Biochemist: How does a nanobody grip a surface where greasy side chains, acidic groups and a strand's polar backbone lie side by side? That is the problem posed by this TonB-dependent receptor from Rhodanobacteraceae.

The target sequence, possibly a single domain, is: MGTVSGKTKNGFTYQGDHAPASAGRVIWTATFRRDGDYAGMRHGCLYGMQDVPPSALDDLVKADIEATWGDAS

The starting nanobody is: DVQLVESGGGLVQAGGSLRLSCAASGFSLSGYALYWGRQAPGKGREWVSGINRTGTTKYYASSVKGRFTISRDNAKNTLYLQMNNLKPEDTALYYCATFMIDRNLSSRVVGYWGQGTQVTVSS

Computed backbone of the complex, before any changes:
């Protein structure tokens, strides 16, 4: 339903897609690039979204995407 | 402890203005987006405004757009809501909130809410 994009603090760009919230869950996928070159992808799911304002959805998805890629260990 | 405390509510005549504050303690606001919600007696909660971590993107409900202005001062760890041209239908308990992601075994969003400050707009 929605798309997000941004940069990680270690220099990657990302394009992410997420479903609308369903039963308090938001599923997302994201593709990461460095200097235009494909670097990888991740997927995830946010839980506990029942009371979250709709305007917070993109920001929370972006935070989760960025954290998932930043955790190289 | 994560804590949010609102202030600045009161009784005001229609057409008047108020500025609400939300002081955060136990964490730095700079890492989080912030939101104002309100709840009138006997009604559901309504989200009225939001602001991203840096203050560059702001969101407003259509009912308050053009009248309310959200802002943040990360150095003072404080969120603000300037409310102008107040109307009786703006009467509500106003509260601030933030949402944090618990990244242990799952990404669970946890909400942190203030107790609220009452705004009453008389006609």
């Amino acid at each position: 339903m929605g798309t997000v994009s941004g940069k990680t603090k270690n220099g990657f760009t990302y394009q992410g897609d997420h479903a609308p919230a369903s039963a308090g869950r938001v599923i997302w996928t994201a593709t990461f690039r460095r200097d235009g070159d494909y670097a990888g992808m991740r997927h995830g799911c946010l839980y506990g979204m029942q009371d979250v304002p709709p305007s917070a959805l993109d920001d929370l998805v972006k935070a989760d995407i960025e954290a998932t890629w930043g955790d190289a260990s | 402890d994560v804590q949010l405390v609102e202030s600045g509510g009161g009784l005001v005549q229609a057409g008047g203005s108020l500025r609400l504050s939300c002081a955060a303690s136990g964490f730095s606001l700079s890492g989080y987006a912030l939101y104002w919600g309100r709840q009138a007696p006997g009604k559901g909660r309504e989200w009225v405004s939001g602001i991203n971590r840096t203050g560059t993107t702001k969101y407003y409900a259509s009912s308050v757009k053009g009248r309310f202005t959200i802002s943040r001062d990360n150095a003072k760890n404080t969120l603000y809501l300037q409310m102008n041209n107040l109307k009786p239908e703006d009467t509500a308990l106003y509260y601030c909130a933030t949402f944090m992601i618990d990244r242990n075994l799952s990404s669970r969003v946890v909400g942190y809410w203030g107790q609220g400050t009452q705004v009453t707009v008389s006609s």

Structural biologist: The structures and binding effects, however plausible, are all computed rather than measured. Numbering runs sequentially along each chain, without an antibody scheme. The nanobody's CDR3 lies against the target's strand at L46 and Y47 and its helix around L60 and D64. CDR1, CDR2 and framework residues meet the target from D51 to A56.

Biochemist: Is R108->W, in CDR3, deleterious to binding?

Structural biologist: Yes, it is predicted to be severely deleterious. R108 only grazes target Y47, yet with tryptophan no reliable binding pose emerges. Such a faint contact hardly explains the loss; perhaps the bulky ring does not fit. The starting design stays.

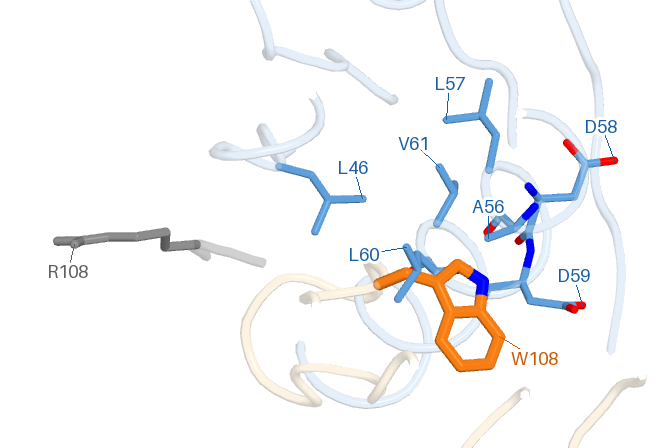
R108->W laid onto the earlier pose near target L46 and A56 through V61, with the old side chain gray, the new one orange and target residues blue. Only one of the repeated predictions is pictured each time, with dashes for its possible hydrogen bonds; the text follows the consensus of the predictions, so the two can differ.

Biochemist: Choose one label for N104->R in CDR3: beneficial, detrimental or neutral.

Structural biologist: Beneficial, by prediction, and it is carried forward. Neither side chain touches the target consistently, so contacts don't explain the gain. Extra positive charge may suit the acidic helix from a distance.

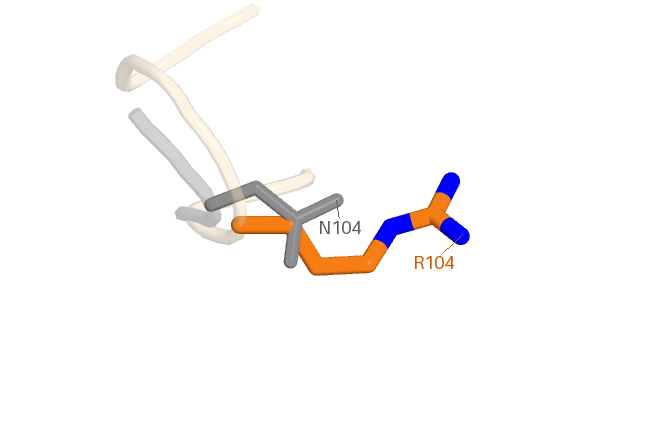
N104->R, with no target residue close enough to draw.

Biochemist: How does binding shift, if at all, with F99->L in CDR3?

Structural biologist: Predicted binding shifts far downward. F99 rests against target V52, P53 and L60, while the leucine variant cannot be placed with confidence. Leucine is also hydrophobic, so the patch seems to need the ring's size or flat shape. F99 stays.

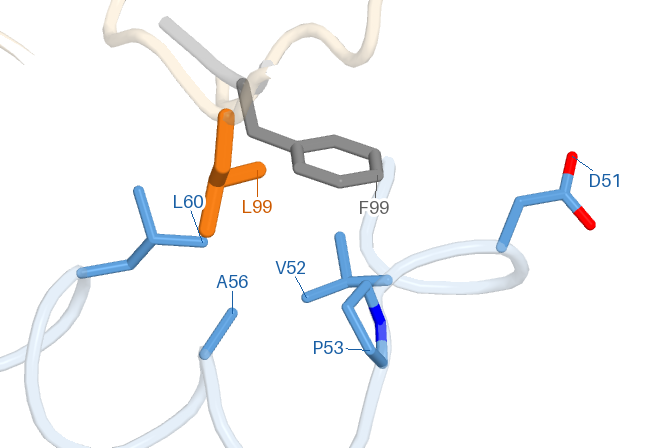
F99->L laid onto the earlier pose, with target D51, V52, P53, A56 and L60.

Biochemist: Does R103->Q, in the same loop, harm binding?

Structural biologist: Yes, the computed harm is large. R103 forms a salt bridge with target D64, lies against A67 and hydrogen-bonds to T68. Glutamine, shorter and uncharged, merely brushes D64 and A67. Both charge and reach probably matter, and arginine is kept.

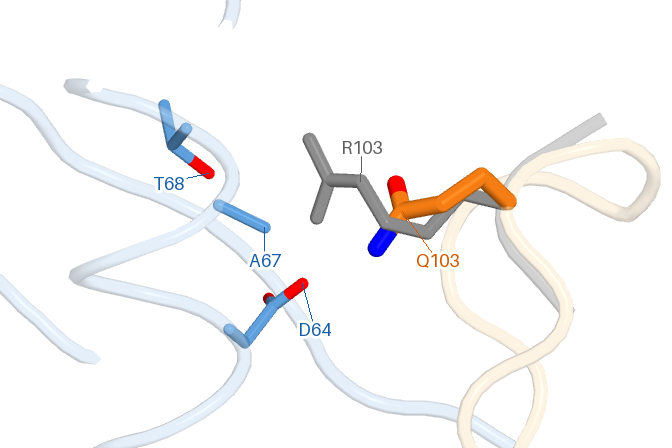
R103->Q beside target D64, A67 and T68.

Biochemist: Which label fits S106->V in CDR3?

Structural biologist: Beneficial in the predictions, making this the best design so far. Both residues sit against target Y47, but valine offers the aromatic ring a more hydrophobic surface. The binder's R108 now settles against Y47 too, which may contribute.

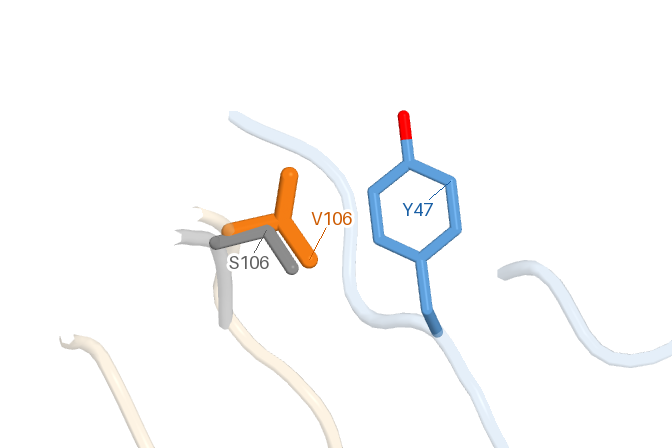
S106->V beside target Y47.

Biochemist: Does binding move with L29->I in CDR1?

Structural biologist: Modelled binding stays about level. Neither isomer makes a lasting target contact. The binder's framework W113 loses its contact with target D51, at no evident cost. The variant is set aside.

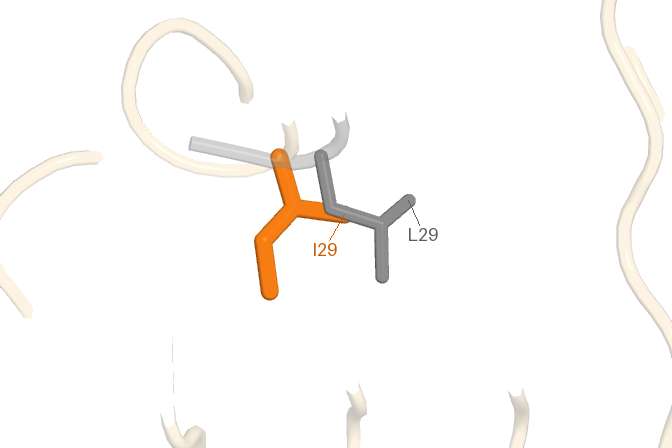
L29->I, with no target residue near enough to show.

Biochemist: Is V109->L in CDR3 deleterious?

Structural biologist: Yes, strongly so in the predictions. V109 makes a backbone-to-backbone hydrogen bond with target Y47 and nestles against M49 and L60. Leucine keeps only the L60 contact, while binder I101 loses target L60 and binder W113 loses target D51. I infer that the longer side chain wedges the loop away, whereas compact, beta-branched valine suits strand pairing. Valine stays.

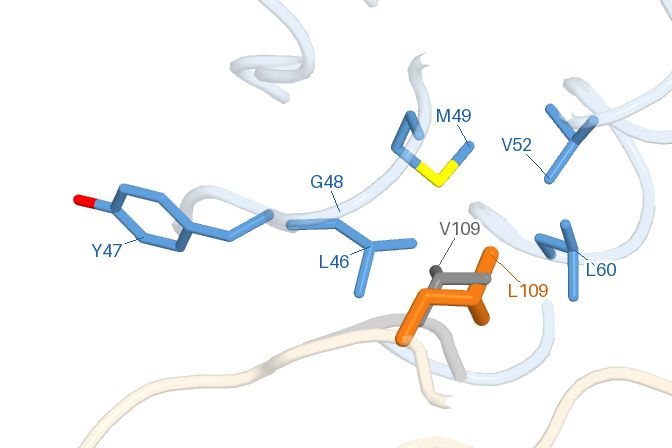
V109->L among target L46, Y47, G48, M49, V52 and L60.

Biochemist: Is A33->G in CDR1 beneficial, detrimental or neutral?

Structural biologist: Detrimental, by a wide computed margin. A33 only skims target D59, yet the glycine variant has no dependable pose. That contact explains little. Glycine may loosen the loop or remove a methyl group that supports its neighbors. Alanine is retained.

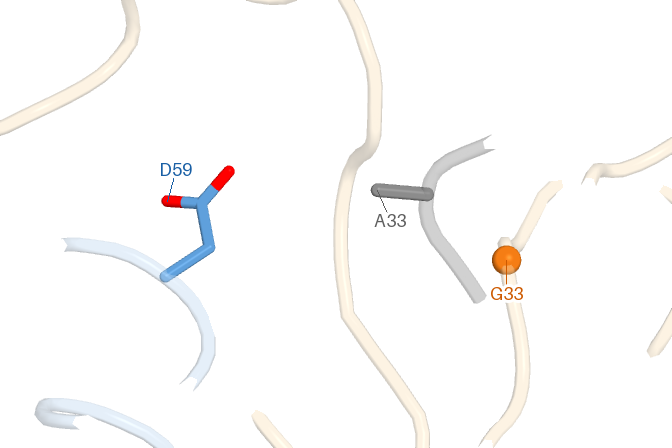
A33->G near target D59.

Biochemist: How does binding shift with Y35->Q in CDR1, N52->S in CDR2 and V109->S in CDR3 together?

Structural biologist: It is predicted to fall steeply, and no convincing complex forms. Beforehand, binder Y35 leans on target P53 and A56, binder N52 lightly touches target D59, and V109 holds the strand. Putting polar groups at two packing positions is a plausible cause, but no single replacement can be blamed. None is kept.

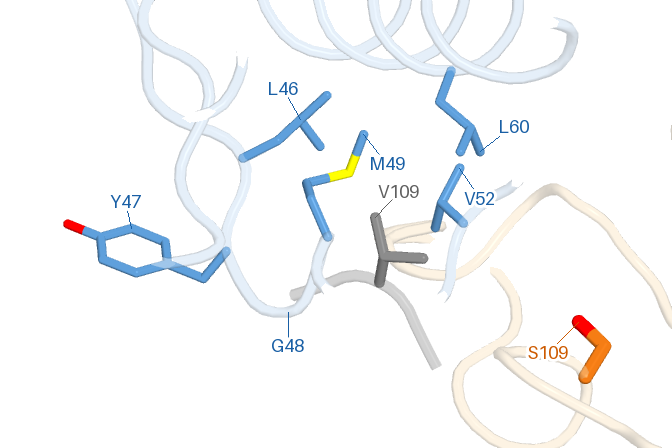
V109->S, with its variant laid onto the earlier pose, near target L46 through M49, V52 and L60.

Biochemist: Is the combination of L29->I in CDR1, R53->K in CDR2 and R108->L in CDR3 deleterious?

Structural biologist: No, it is predicted to be advantageous, and all three enter the best design so far. Binder positions 29 and 53 make no stable target contact before or after. L108 lies against target Y47, as arginine did, and a moderately sized hydrophobic group may suit that ring better than arginine or bulky tryptophan. Still, although L29->I alone is about neutral, nothing separates the contributions of the other two.

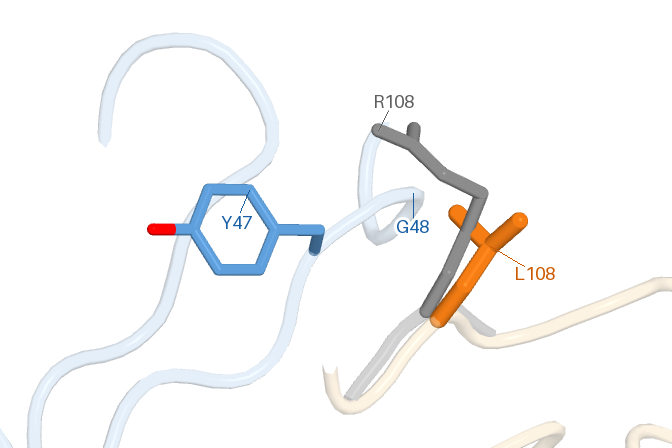
R108->L beside target Y47 and G48.

Biochemist: What label would you give R103->K?

Structural biologist: Detrimental, according to the predictions. In the best design so far, R103 forms salt bridges with both target D64 and D71. Lysine preserves the D64 bridge, the A67 contact and the T68 hydrogen bond, but misses D71. Arginine's broad guanidinium group seems better able to span both acids, so it remains.

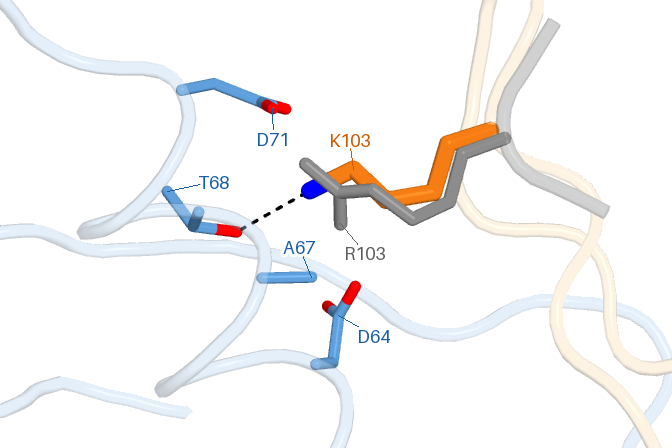
R103->K with target D64, A67, T68 and D71.

Biochemist: Which way, if any, does binding go with V106->A?

Structural biologist: Sharply downward, as modelled. Alanine cannot maintain valine's contact with target Y47, and the binder changes position. Its R103 loses target T68 and D71, and its S107 no longer lies against target L46. Valine may brace the whole loop, and it is kept.

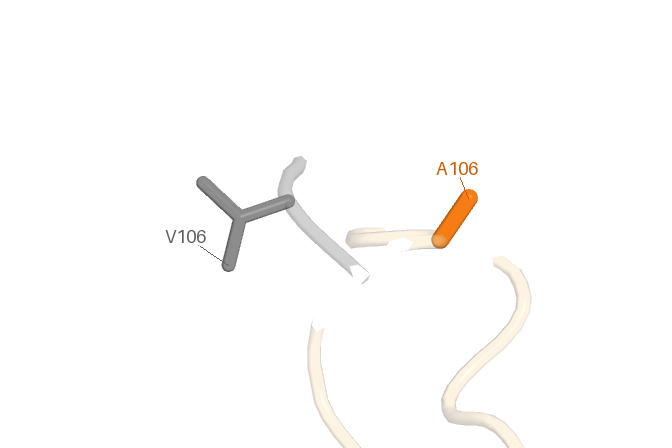
V106->A, with the old binder laid onto the new pose and no target residue close enough to draw.

Biochemist: Is V109->H harmful to binding?

Structural biologist: Yes, the expected loss is large. Valine's backbone bond to target Y47 and its fit against M49 and L60 give way to a complex with no trustworthy pose. Histidine is bigger and more polar, and together with leucine it suggests a tight hydrophobic space. V109 stays.

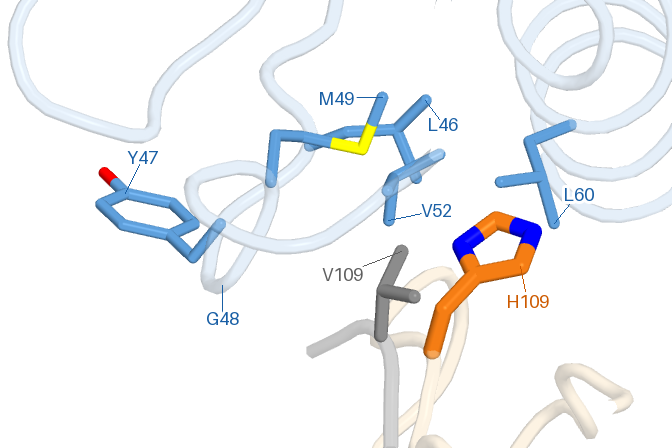
V109->H laid onto the earlier pose, with target L46 through M49, V52 and L60.

Biochemist: Pick a label for F99->S.

Structural biologist: Heavily detrimental in the predictions, so it is dropped. No credible pose remains. A small hydroxyl-bearing side chain presumably cannot cover target V52, P53 and L60 as the phenyl ring does.

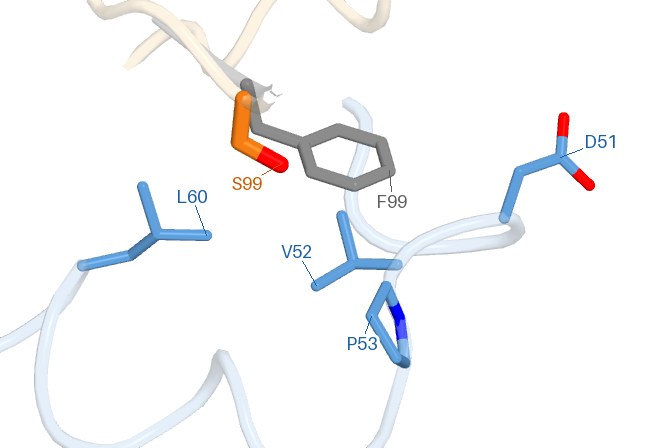
F99->S laid onto the earlier pose, with target D51, V52, P53 and L60.

Biochemist: And how does binding shift with F99->V?

Structural biologist: Computed binding drops a long way, again without a settled pose. Valine is nonpolar but probably too short to span that same patch. Leucine, serine and valine are all smaller than phenylalanine and lack its aromatic face, so either feature could matter. F99 is retained.

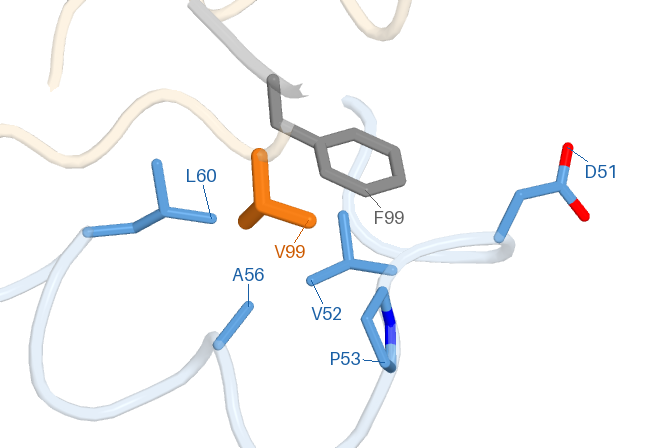
F99->V laid onto the earlier pose, with target D51, V52, P53, A56 and L60.

Biochemist: Is T54->S in CDR2 deleterious?

Structural biologist: No, it is predicted to be roughly neutral. Neither residue engages the target steadily, so threonine's methyl group appears dispensable. The replacement is not carried forward.

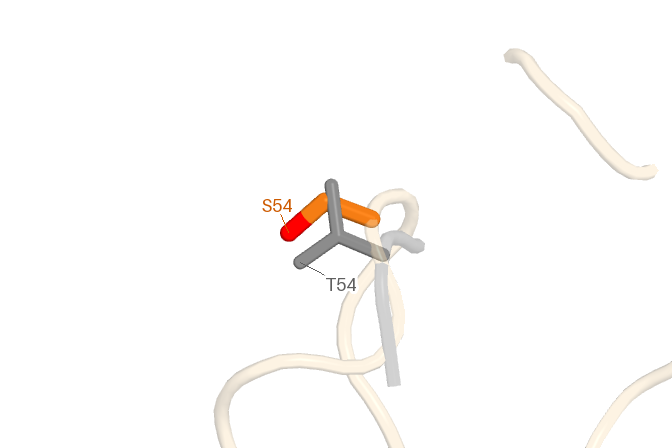
T54->S, with no target residue within drawing distance.

Biochemist: Which design comes out best overall?

Structural biologist: The one carrying L29->I, R53->K, N104->R, S106->V and R108->L. Its predicted binding is far better than the starting nanobody's, and its interface is modelled with confidence.

Its sequence is: DVQLVESGGGLVQAGGSLRLSCAASGFSISGYALYWGRQAPGKGREWVSGINKTGTTKYYASSVKGRFTISRDNAKNTLYLQMNNLKPEDTALYYCATFMIDRRLVSLVVGYWGQGTQVTVSS

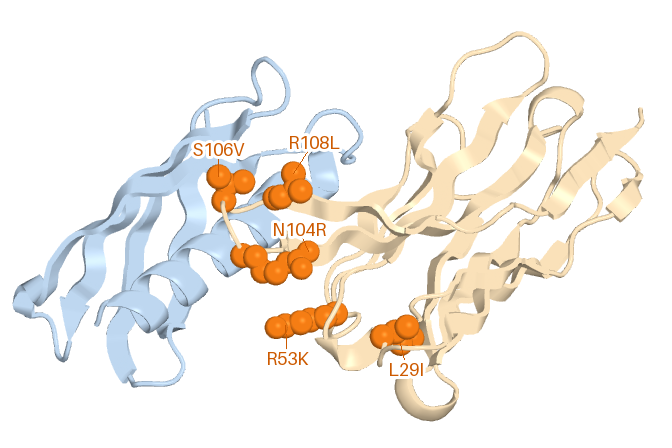
The whole final complex, with the target pale blue, the binder pale orange and side chains that differ from the start as orange spheres.

Biochemist: So what does this target want from a binder?

Structural biologist: The predictions favor a CDR3 that matches each kind of surface closely. For the target's hydrophobic patch, they favor phenylalanine at binder position 99, against V52, P53 and L60, and valine at 109, against M49 and L60 with its backbone paired to Y47. The target's Y47 ring suits valine at 106 and possibly leucine at 108. Its acidic D64 and D71 call for arginine at 103, and another arginine at 104 helps without a steady contact.

Binder I101, S107, Y35 and Y59, with framework R45, W47 and W113, complete the modelled interface, though no variant tests any of them alone.

The predictions argue against smaller side chains at 99, larger or polar ones at 109, glutamine or even lysine at 103, alanine at 106, tryptophan at 108 and glycine at 33. At the core of this site, size and shape appear to matter even when charge or hydrophobicity is conserved.